Nanobody design against a Cohaesibacter phage tail assembly chaperone protein

Target, possibly one domain of the protein: MTLHDKLLRVANSYSEIVSRRLSAVSRQFFNDGQKLLAIEHGATLTCIRYEQAMRDFALNWPEGSEWPSDVDWPSDVPRQSVAKEPA

Starting nanobody, numbered sequentially along the chain: QVQLQESGGGLVQAGGSLRLSCAASGNTLINHPMGWYRQAPGKERELVASIVTVTNINYADSVKGRFTISRDNAKNTVYLQMNSLKPEDTAVYYCAAETGGEYYDDYYDEIAFDYWGQGTQVTVSS

This is the structural model for those sequences.
């Protein structure tokens, strides 16, 4: 799965959970209501921008909601629904 | 169908603190953008603070370092902690939320608040 595919998977899942159109999610997270649509049509972001967007979704993920199982949770964001203890 | 109710306004001495609360009812506004605006007599309404996400918080230059916006999703409430108040902070403070109604569309790049509270008066005396 490409970085584009992972970001879109997460963004679409978030959109359904909070009942907001993808354009509203795009405006909220990218200050550009057309950014996520552009990515669907082949626009690219830098790797840094993709990582920051994934952090932002994770930090804002509604408590108790399922994150897409085929996309890794960002390693430097605490999991809100289940806290992990250090080994 | 969403109702926003501000509380915590009042009269306070210069240098004092107030905490405004905005409780949403009717629907839960999980992670919806919310903010505080104020309007003094004879002036245009201005943004004081907004929380778009936990990593996208904005303040007016005139309140940076003195005011803090925060959110409690469990209580469906947003707060404005106002410290070191000055007479020029005197205004009616309005809570606002973006709910993303049917006509809101893709060519706006900025958050457009479509629900507003009735406002709460904050008066700062010398």
């Amino acid at each position: 799965m490409t970085l584009h595919d992972k970001l879109l998977r997460v963004a679409n899942s978030y959109s359904e959970i909070v009942s907001r159109r993808l354009s509203a999610v795009s405006r909220q997270f990218f200050n550009d209501g057309q950014k996520l649509l552009a990515i669907e049509h082949g626009a690219t972001l830098t790797c840094i921008r993709y990582e920051q967007a994934m952090r932002d979704f994770a930090l804002n993920w509604p408590e108790g909601s399922e994150w897409p199982s085929d996309v890794d949770w960002p390693s430097d964001v605490p999991r809100q629904s289940v806290a992990k203890e250090p080994a | 169908q969403v109702q926003l109710q501000e509380s915590g306004g009042g009269l306070v001495q210069a240098g004092g603190s107030l905490r405004l609360s905005c409780a949403a009812s009717g629907n839960t506004l999980i992670n919806h953008p919310m903010g505080w605006y104020r309007q003094a007599p004879g002036k245009e309404r201005e943004l004081v603070a907004s929380i778009v996400t936990v990593t996208n918080i904005n303040y007016a230059d005139s309140v940076k370092g003195r005011f803090t916006i925060s959110r409690d999703n469990a209580k469906n409430t947003v707060y404005l902690q106002m410290n070191s108040l000055k007479p020029e902070d005197t205004a009616v403070y309005y809570c606002a939320a973006e709910t993303g109604g049917e006509y809101y569309d893709d060519y706006y790049d900025e958050i457009a608040f479509d629900y507003w509270g009735q406002g709460t008066q904050v008066t700062v005396s010398s």

All structures and effects on binding here were computed, so they are presumably reasonable guesses, but none was measured.

Round 1 paired V54A in CDR2 with D105K in CDR3 and was predicted to be neutral. The smaller A54 no longer rested against target L59 but kept its backbone hydrogen bond to N60. K105 gained a backbone hydrogen bond to target R27, while binder E98 lost its salt bridge to that arginine. These changes may have offset each other, and the starting design remained the running best.

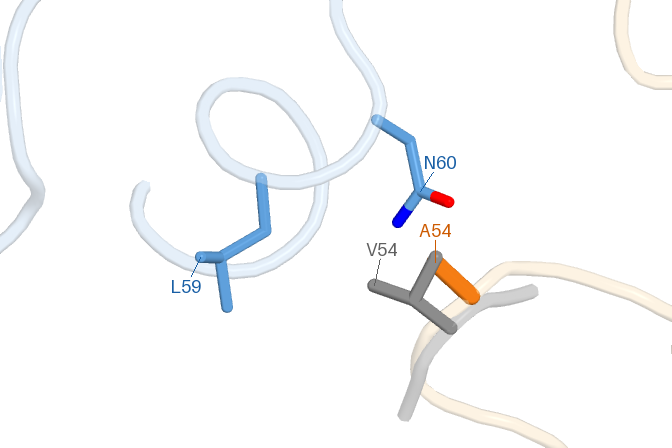
V54A beside target L59 and N60, with the old side chain gray, the new one orange and target residues blue. Each close-up shows one of several predicted models, with close polar atoms joined by dashes; the text follows the consensus of the predictions, so the two can differ.

Round 2 put I30L and N31I into CDR1 and ranked far worse. The binder could no longer be placed reliably. I30 had leaned on target P62, and binder N31 had hydrogen-bonded to target Y14, Q28 and the backbone of N60. Isoleucine cannot reproduce the bonds of an amide side chain, which made N31I the likelier cause.

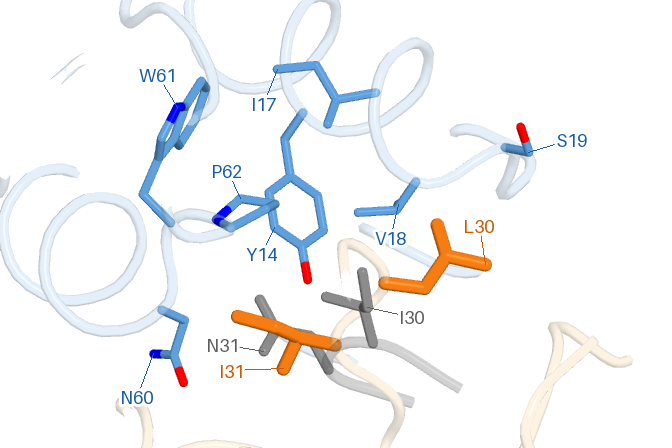
I30L and N31I near target Y14, V18, N60 and P62.

Round 3 combined G101D, Y108W and I111P in CDR3, for a predicted loss. The binding mode became uncertain. Previously, G101 had made a backbone hydrogen bond to target R21, Y108 had grazed R27 and G33, and I111 had lain against R27. Proline restricts the backbone and may have distorted the loop, but the three effects could not be separated.

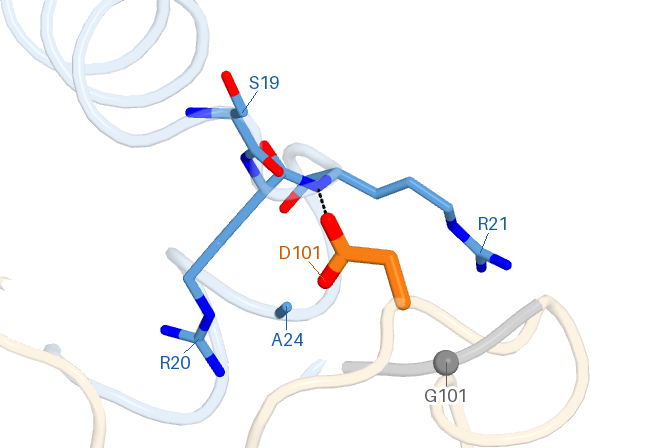
G101D beside target S19, R20, R21 and A24.

In round 4, the CDR3 mutations E98D, G101I and E110G ranked better. The shorter D98 kept the salt bridges to target R20 and R27 and added a backbone hydrogen bond to R20. G110 formed a backbone hydrogen bond to R27, which the glutamate had only brushed. I101 gave up the glycine's bond to R21, and binder T55 lost its bond to target D56. A shorter acid and a flexible glycine may have seated the loop more closely against the arginines. All three mutations entered the running best.

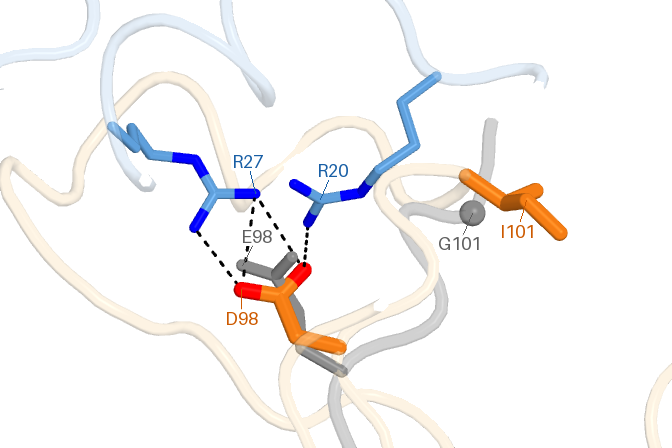
E98D and G101I with target R20 and R27.

Round 5, with I30P in CDR1 and Y108D in CDR3, produced a large predicted loss. I30 had covered target V18 and P62, whereas proline held no lasting contact. D108 stayed peripheral, near target G33. New contacts elsewhere with target D56, R20 and R21 did not compensate, suggesting that the small nonpolar patch under I30 mattered.

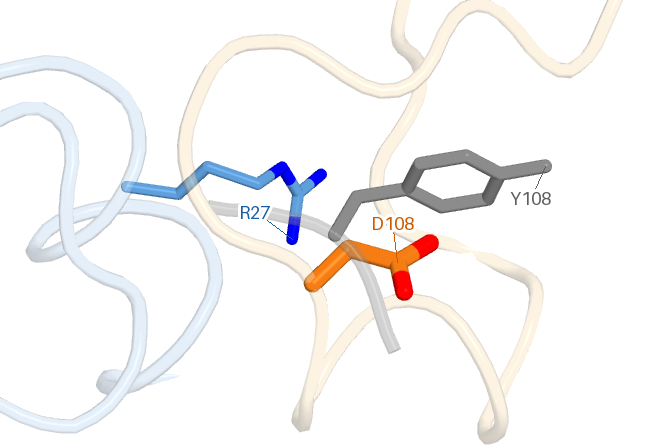
Y108D near target R27.

Round 6 introduced P33N in CDR1 with T99L and A112N in CDR3 and was predicted to be strongly deleterious. No dependable complex emerged. P33 had sat against target R20 and Q28, while T99 and A112 had only skimmed R20 and R27, respectively. Losing the rigid, nonpolar proline ring was a plausible cause, though it was not tested alone.

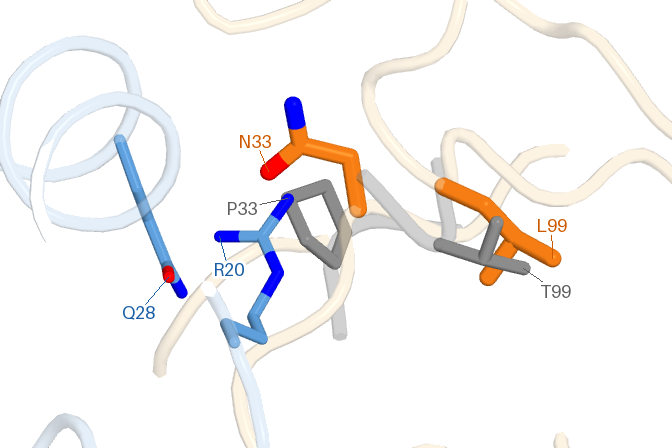
P33N and T99L, laid onto the earlier design's pose, with target R20 and Q28.

V52L in CDR2 and E102D in CDR3 made up round 7, which ranked much worse. L52 kept valine's backbone hydrogen bond and packing with target Q28, and D102 engaged R21 more closely, bonding to its backbone. However, the binder settled in a different position, and I30 came away from target P62. The extra local contacts may have come at the expense of the overall fit.

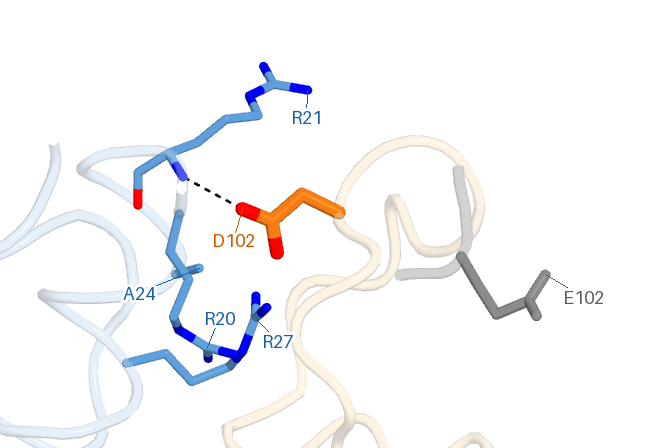
E102D with target R20, R21, A24 and R27, the old binder laid onto the new pose.

Round 8 tested G100T and A112W in CDR3, a pair expected to hurt binding. G100 had made a backbone hydrogen bond to target R21. Threonine instead bonded to R20 and touched A24, and binder D98 lost its backbone bond to R20. W112 remained marginal beside R27 despite its size. A side chain at position 100 seemed to disturb the loop's close approach.

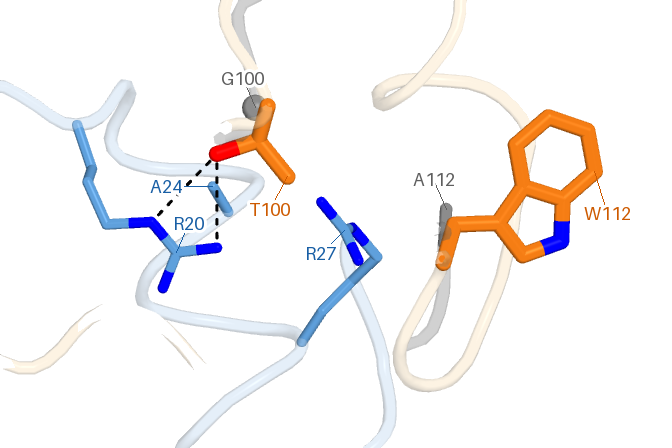
G100T and A112W near target R20, A24 and R27.

Round 9 combined N31L with E102D and gave a large predicted loss. L31 made backbone hydrogen bonds to target Y14 and Q28 but lacked asparagine's bond to the N60 backbone. It also took over the contact with target P62 from binder I30. D102 had no persistent partner. Leucine resembles asparagine in size, so the missing polar group was a likely contributor.

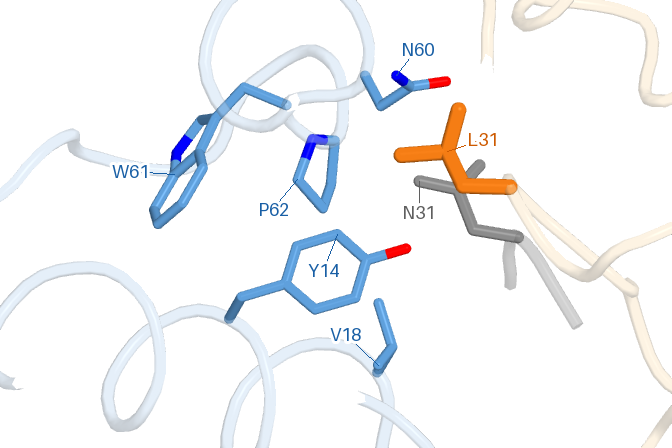
N31L among target Y14, V18, N60 and P62.

In round 10, P33A and G100D ranked far worse. The binder's position was left unresolved. The mutations removed the proline ring from target R20 and Q28 and added a side chain where glycine had bonded to R21. Either could have been responsible, and offering another acid to these arginines did not rescue the pair.

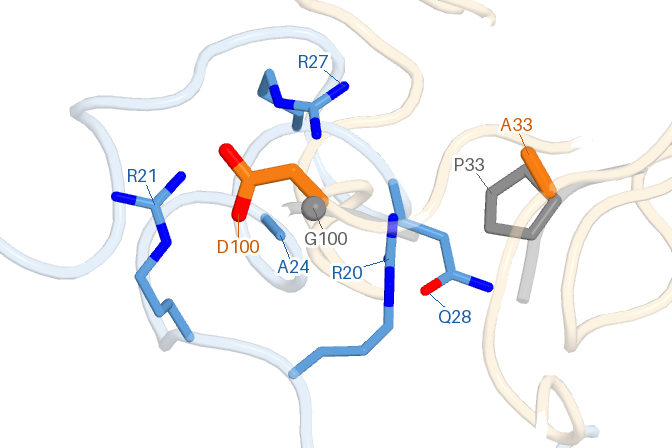
G100D and P33A, laid onto the earlier design's pose, with target R20, R21, R27 and Q28.

Round 11 brought D105Q and D109R into CDR3 and was predicted to be beneficial. D109 had shared a backbone-to-backbone hydrogen bond with target D32, which held two negative charges close together. Arginine kept the bond and removed the like-charge pairing, probably easing repulsion, although no salt bridge appeared. Q105 gained a backbone hydrogen bond to target R27. Nearby, binder Y103 settled against R21 and D106 bonded through its backbone to Q34. The running best took both mutations.

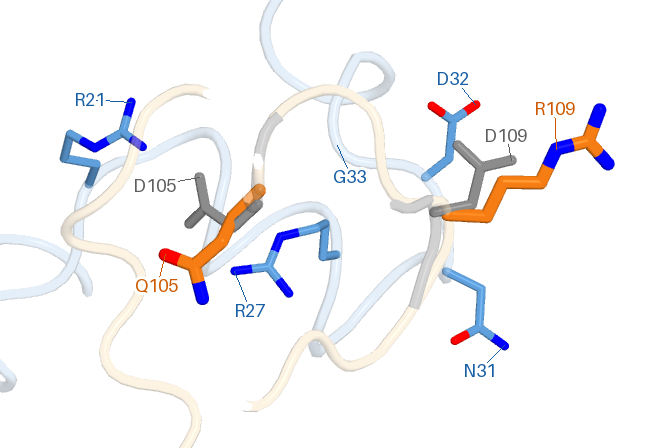
D109R and D105Q with target R21, R27, N31, D32 and G33.

Round 12, carrying T55A in CDR2 with Y103N and R109V in CDR3, ranked worse. A55 lost threonine's contact with target L59, though binder V54 picked one up. N103 hardly reached target R21, against which the tyrosine had lain. V109 preserved the backbone bond to D32 and touched target N31. Reduced packing at positions 55 and 103, or the lost positive charge, could have explained the result.

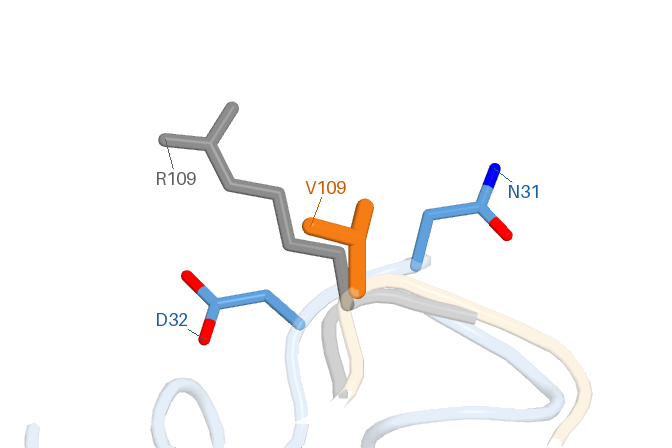
R109V beside target N31 and D32.

N31H and G100E, in round 13, were expected to hurt binding badly. H31 lay against target V18 and P62 and kept the backbone bond to Q28, but the bonds to Y14 and N60 disappeared. E100 formed salt bridges with target R20 and R27 and still bonded to R21. Meanwhile, binder I30 lost P62, and both P33's packing and D98's backbone bond to R20 went. The new salt bridges apparently could not repay the disruption of existing contacts.

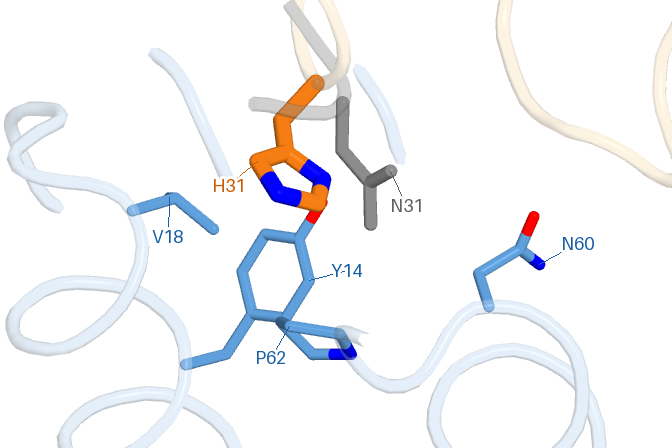
N31H among target Y14, V18, N60 and P62.

Round 14 joined N31D to V52L and also ranked far worse. Aspartate has nearly the shape of asparagine but lacks its hydrogen-bond donor, and D31 retained only the backbone bond to target Q28. L52 kept its Q28 contacts, and binder N56 gained bonds to target Q28 and N31. Yet I30 left target P62, and the backbone bonds from D106 to Q34 and G110 to R27 broke. Polarity alone seemed insufficient at position 31, although V52L may have shared the blame.

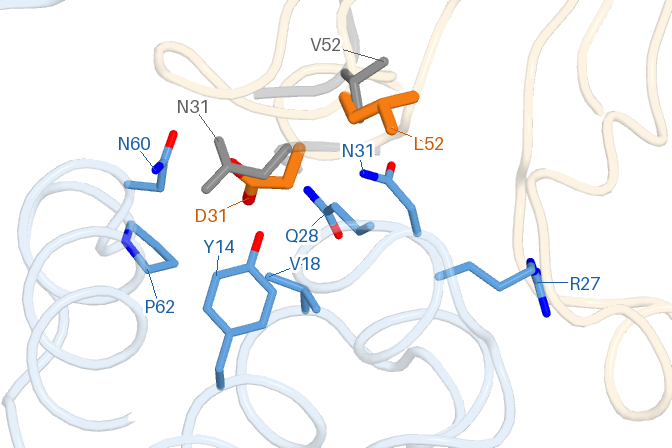
N31D and V52L with target Y14, Q28, N31, N60 and P62.

Round 15 combined V52A, V54K and R109Y, for a predicted loss. A52 held on to target Q28, K54 added a hydrogen bond to the L59 backbone and packing with N60, and Y109 lay against D32 with its backbone bond intact. The mutated residues' contacts thus did not explain the outcome. Binder N31 did lose its bond to target Y14, which may have mattered more.

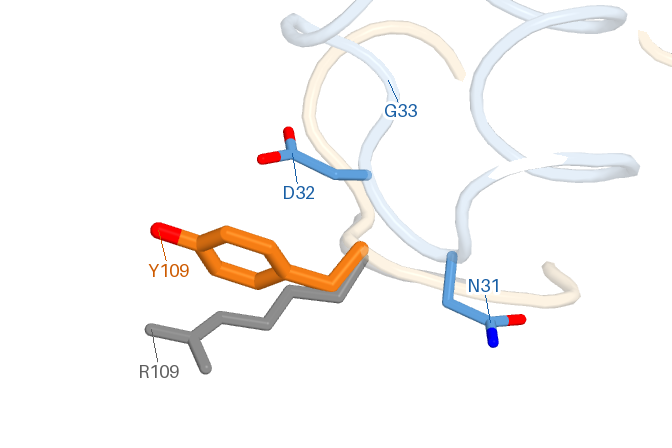
R109Y beside target N31, D32 and G33.

In round 16, N31M and Y103D were predicted to be deleterious. Methionine kept the backbone bond to target Q28 but traded the bonds to Y14 and N60 for packing against V18 and N60, and binder I30 again lost P62. D103 made a salt bridge with target R21, while binder G100 and E102 lost their backbone bonds to it. A new charge pair again failed to make up for lost hydrogen bonds.

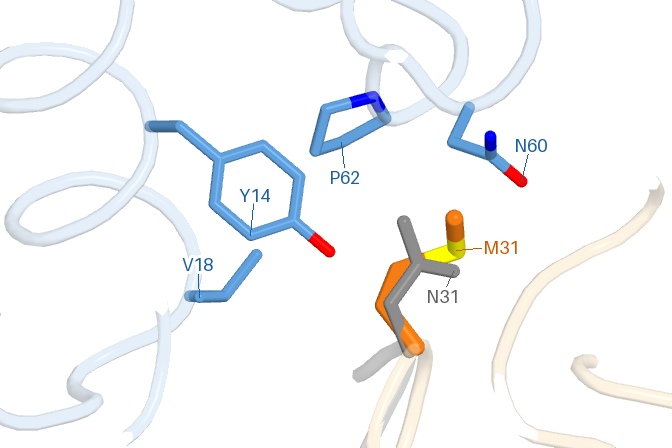
N31M among target Y14, V18, N60 and P62.

Round 17 paired M34R in CDR1 with E102Y in CDR3 and yielded a predicted gain. Neither methionine nor arginine at position 34 stayed in touch with the target, and Y102 made the same backbone hydrogen bond to R21 as glutamate had. The contacts offered no explanation, so an effect on the binder's own loop shape was only a possibility. Both mutations were carried into the running best.

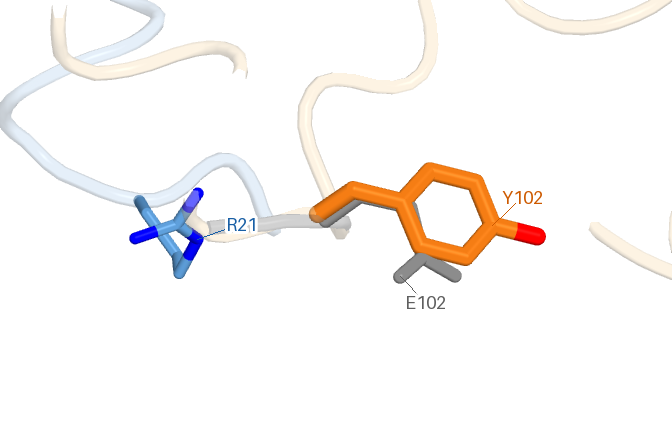
E102Y next to target R21.

Round 18, with I30V and the reversion G110E, ranked much worse. The shorter V30 fell away from target V18 and P62, and neighboring binder N31 lost its bonds to Y14 and N60. E110 gave up glycine's backbone bond to R27 and only grazed that residue and target N31. Both loops seemed to fit less well, despite a new salt bridge between binder D106 and R27.

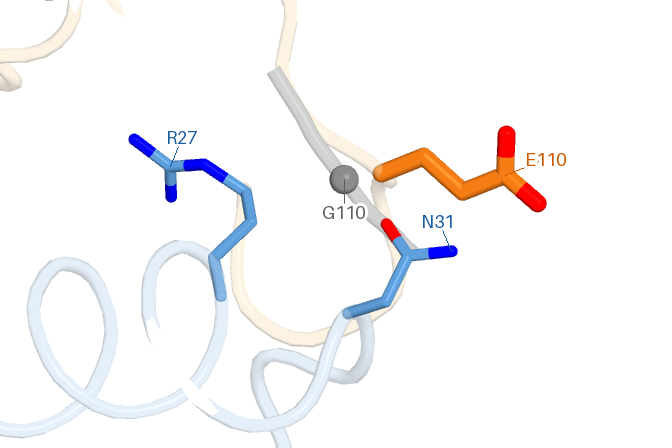
G110E near target R27 and N31.

Round 19 tested I30L and I101Y and was predicted to be neutral. Leucine preserved the packing with target V18 and P62 and also reached I17. Y101, like isoleucine, only brushed R21. This tolerance of leucine pointed to N31I as the main problem in round 2. The running best was unchanged.

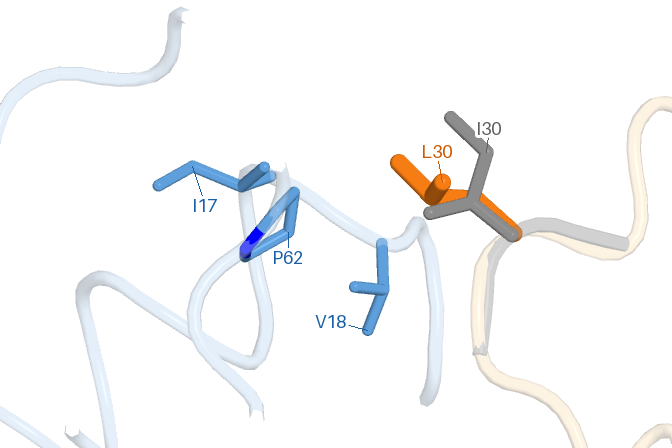
I30L against target I17, V18 and P62.

The best design overall came from round 17 and ranked far better than the start, with a confidently predicted interface. It carried M34R, E98D, G101I, E102Y, D105Q, D109R and E110G.

Final sequence: QVQLQESGGGLVQAGGSLRLSCAASGNTLINHPRGWYRQAPGKERELVASIVTVTNINYADSVKGRFTISRDNAKNTVYLQMNSLKPEDTAVYYCAADTGIYYYQDYYRGIAFDYWGQGTQVTVSS

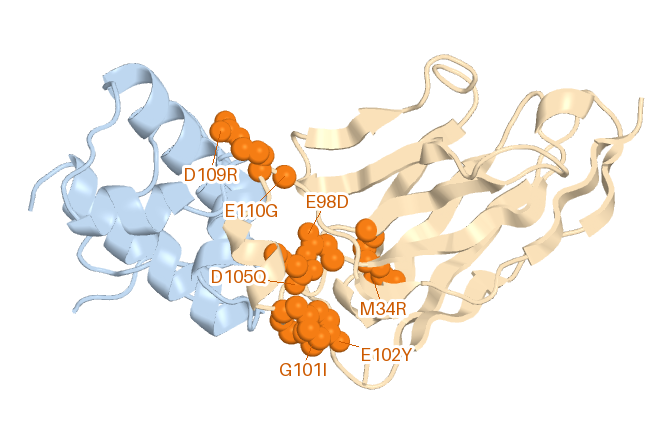
The final complex, with the target pale blue, the binder pale orange and side chains that differ from the start as orange spheres.

Although mutations were always tested in groups, the predictions favored a consistent pattern. In CDR1, they favored isoleucine or leucine at position 30 to cover target V18 and P62, asparagine at 31 to bond with Y14, Q28 and N60, and proline at 33 against R20 and Q28. Every variant that replaced binder N31 or P33 ranked worse. In CDR2, they favored keeping the compact V52, T53, V54 and T55 along the helical target residues Q28, F29, D56, L59 and N60, with alanine apparently tolerated at 54.

In CDR3, the predictions favored aspartate at 98 between target R20 and R27, glycines at 100 and 110 for backbone bonds to R21 and R27, and tyrosines at 102 and 103 beside R21. The best design also kept D106 against R21 and S23, with glutamine at 105 and arginine at 109, the latter replacing an acid next to target D32. The changes to avoid were shortening residue 30, enlarging residue 52, giving residue 100 a side chain, and adding acids simply because the target displayed arginines. New salt bridges were no predicted advantage when established hydrogen bonds and packing were lost with them.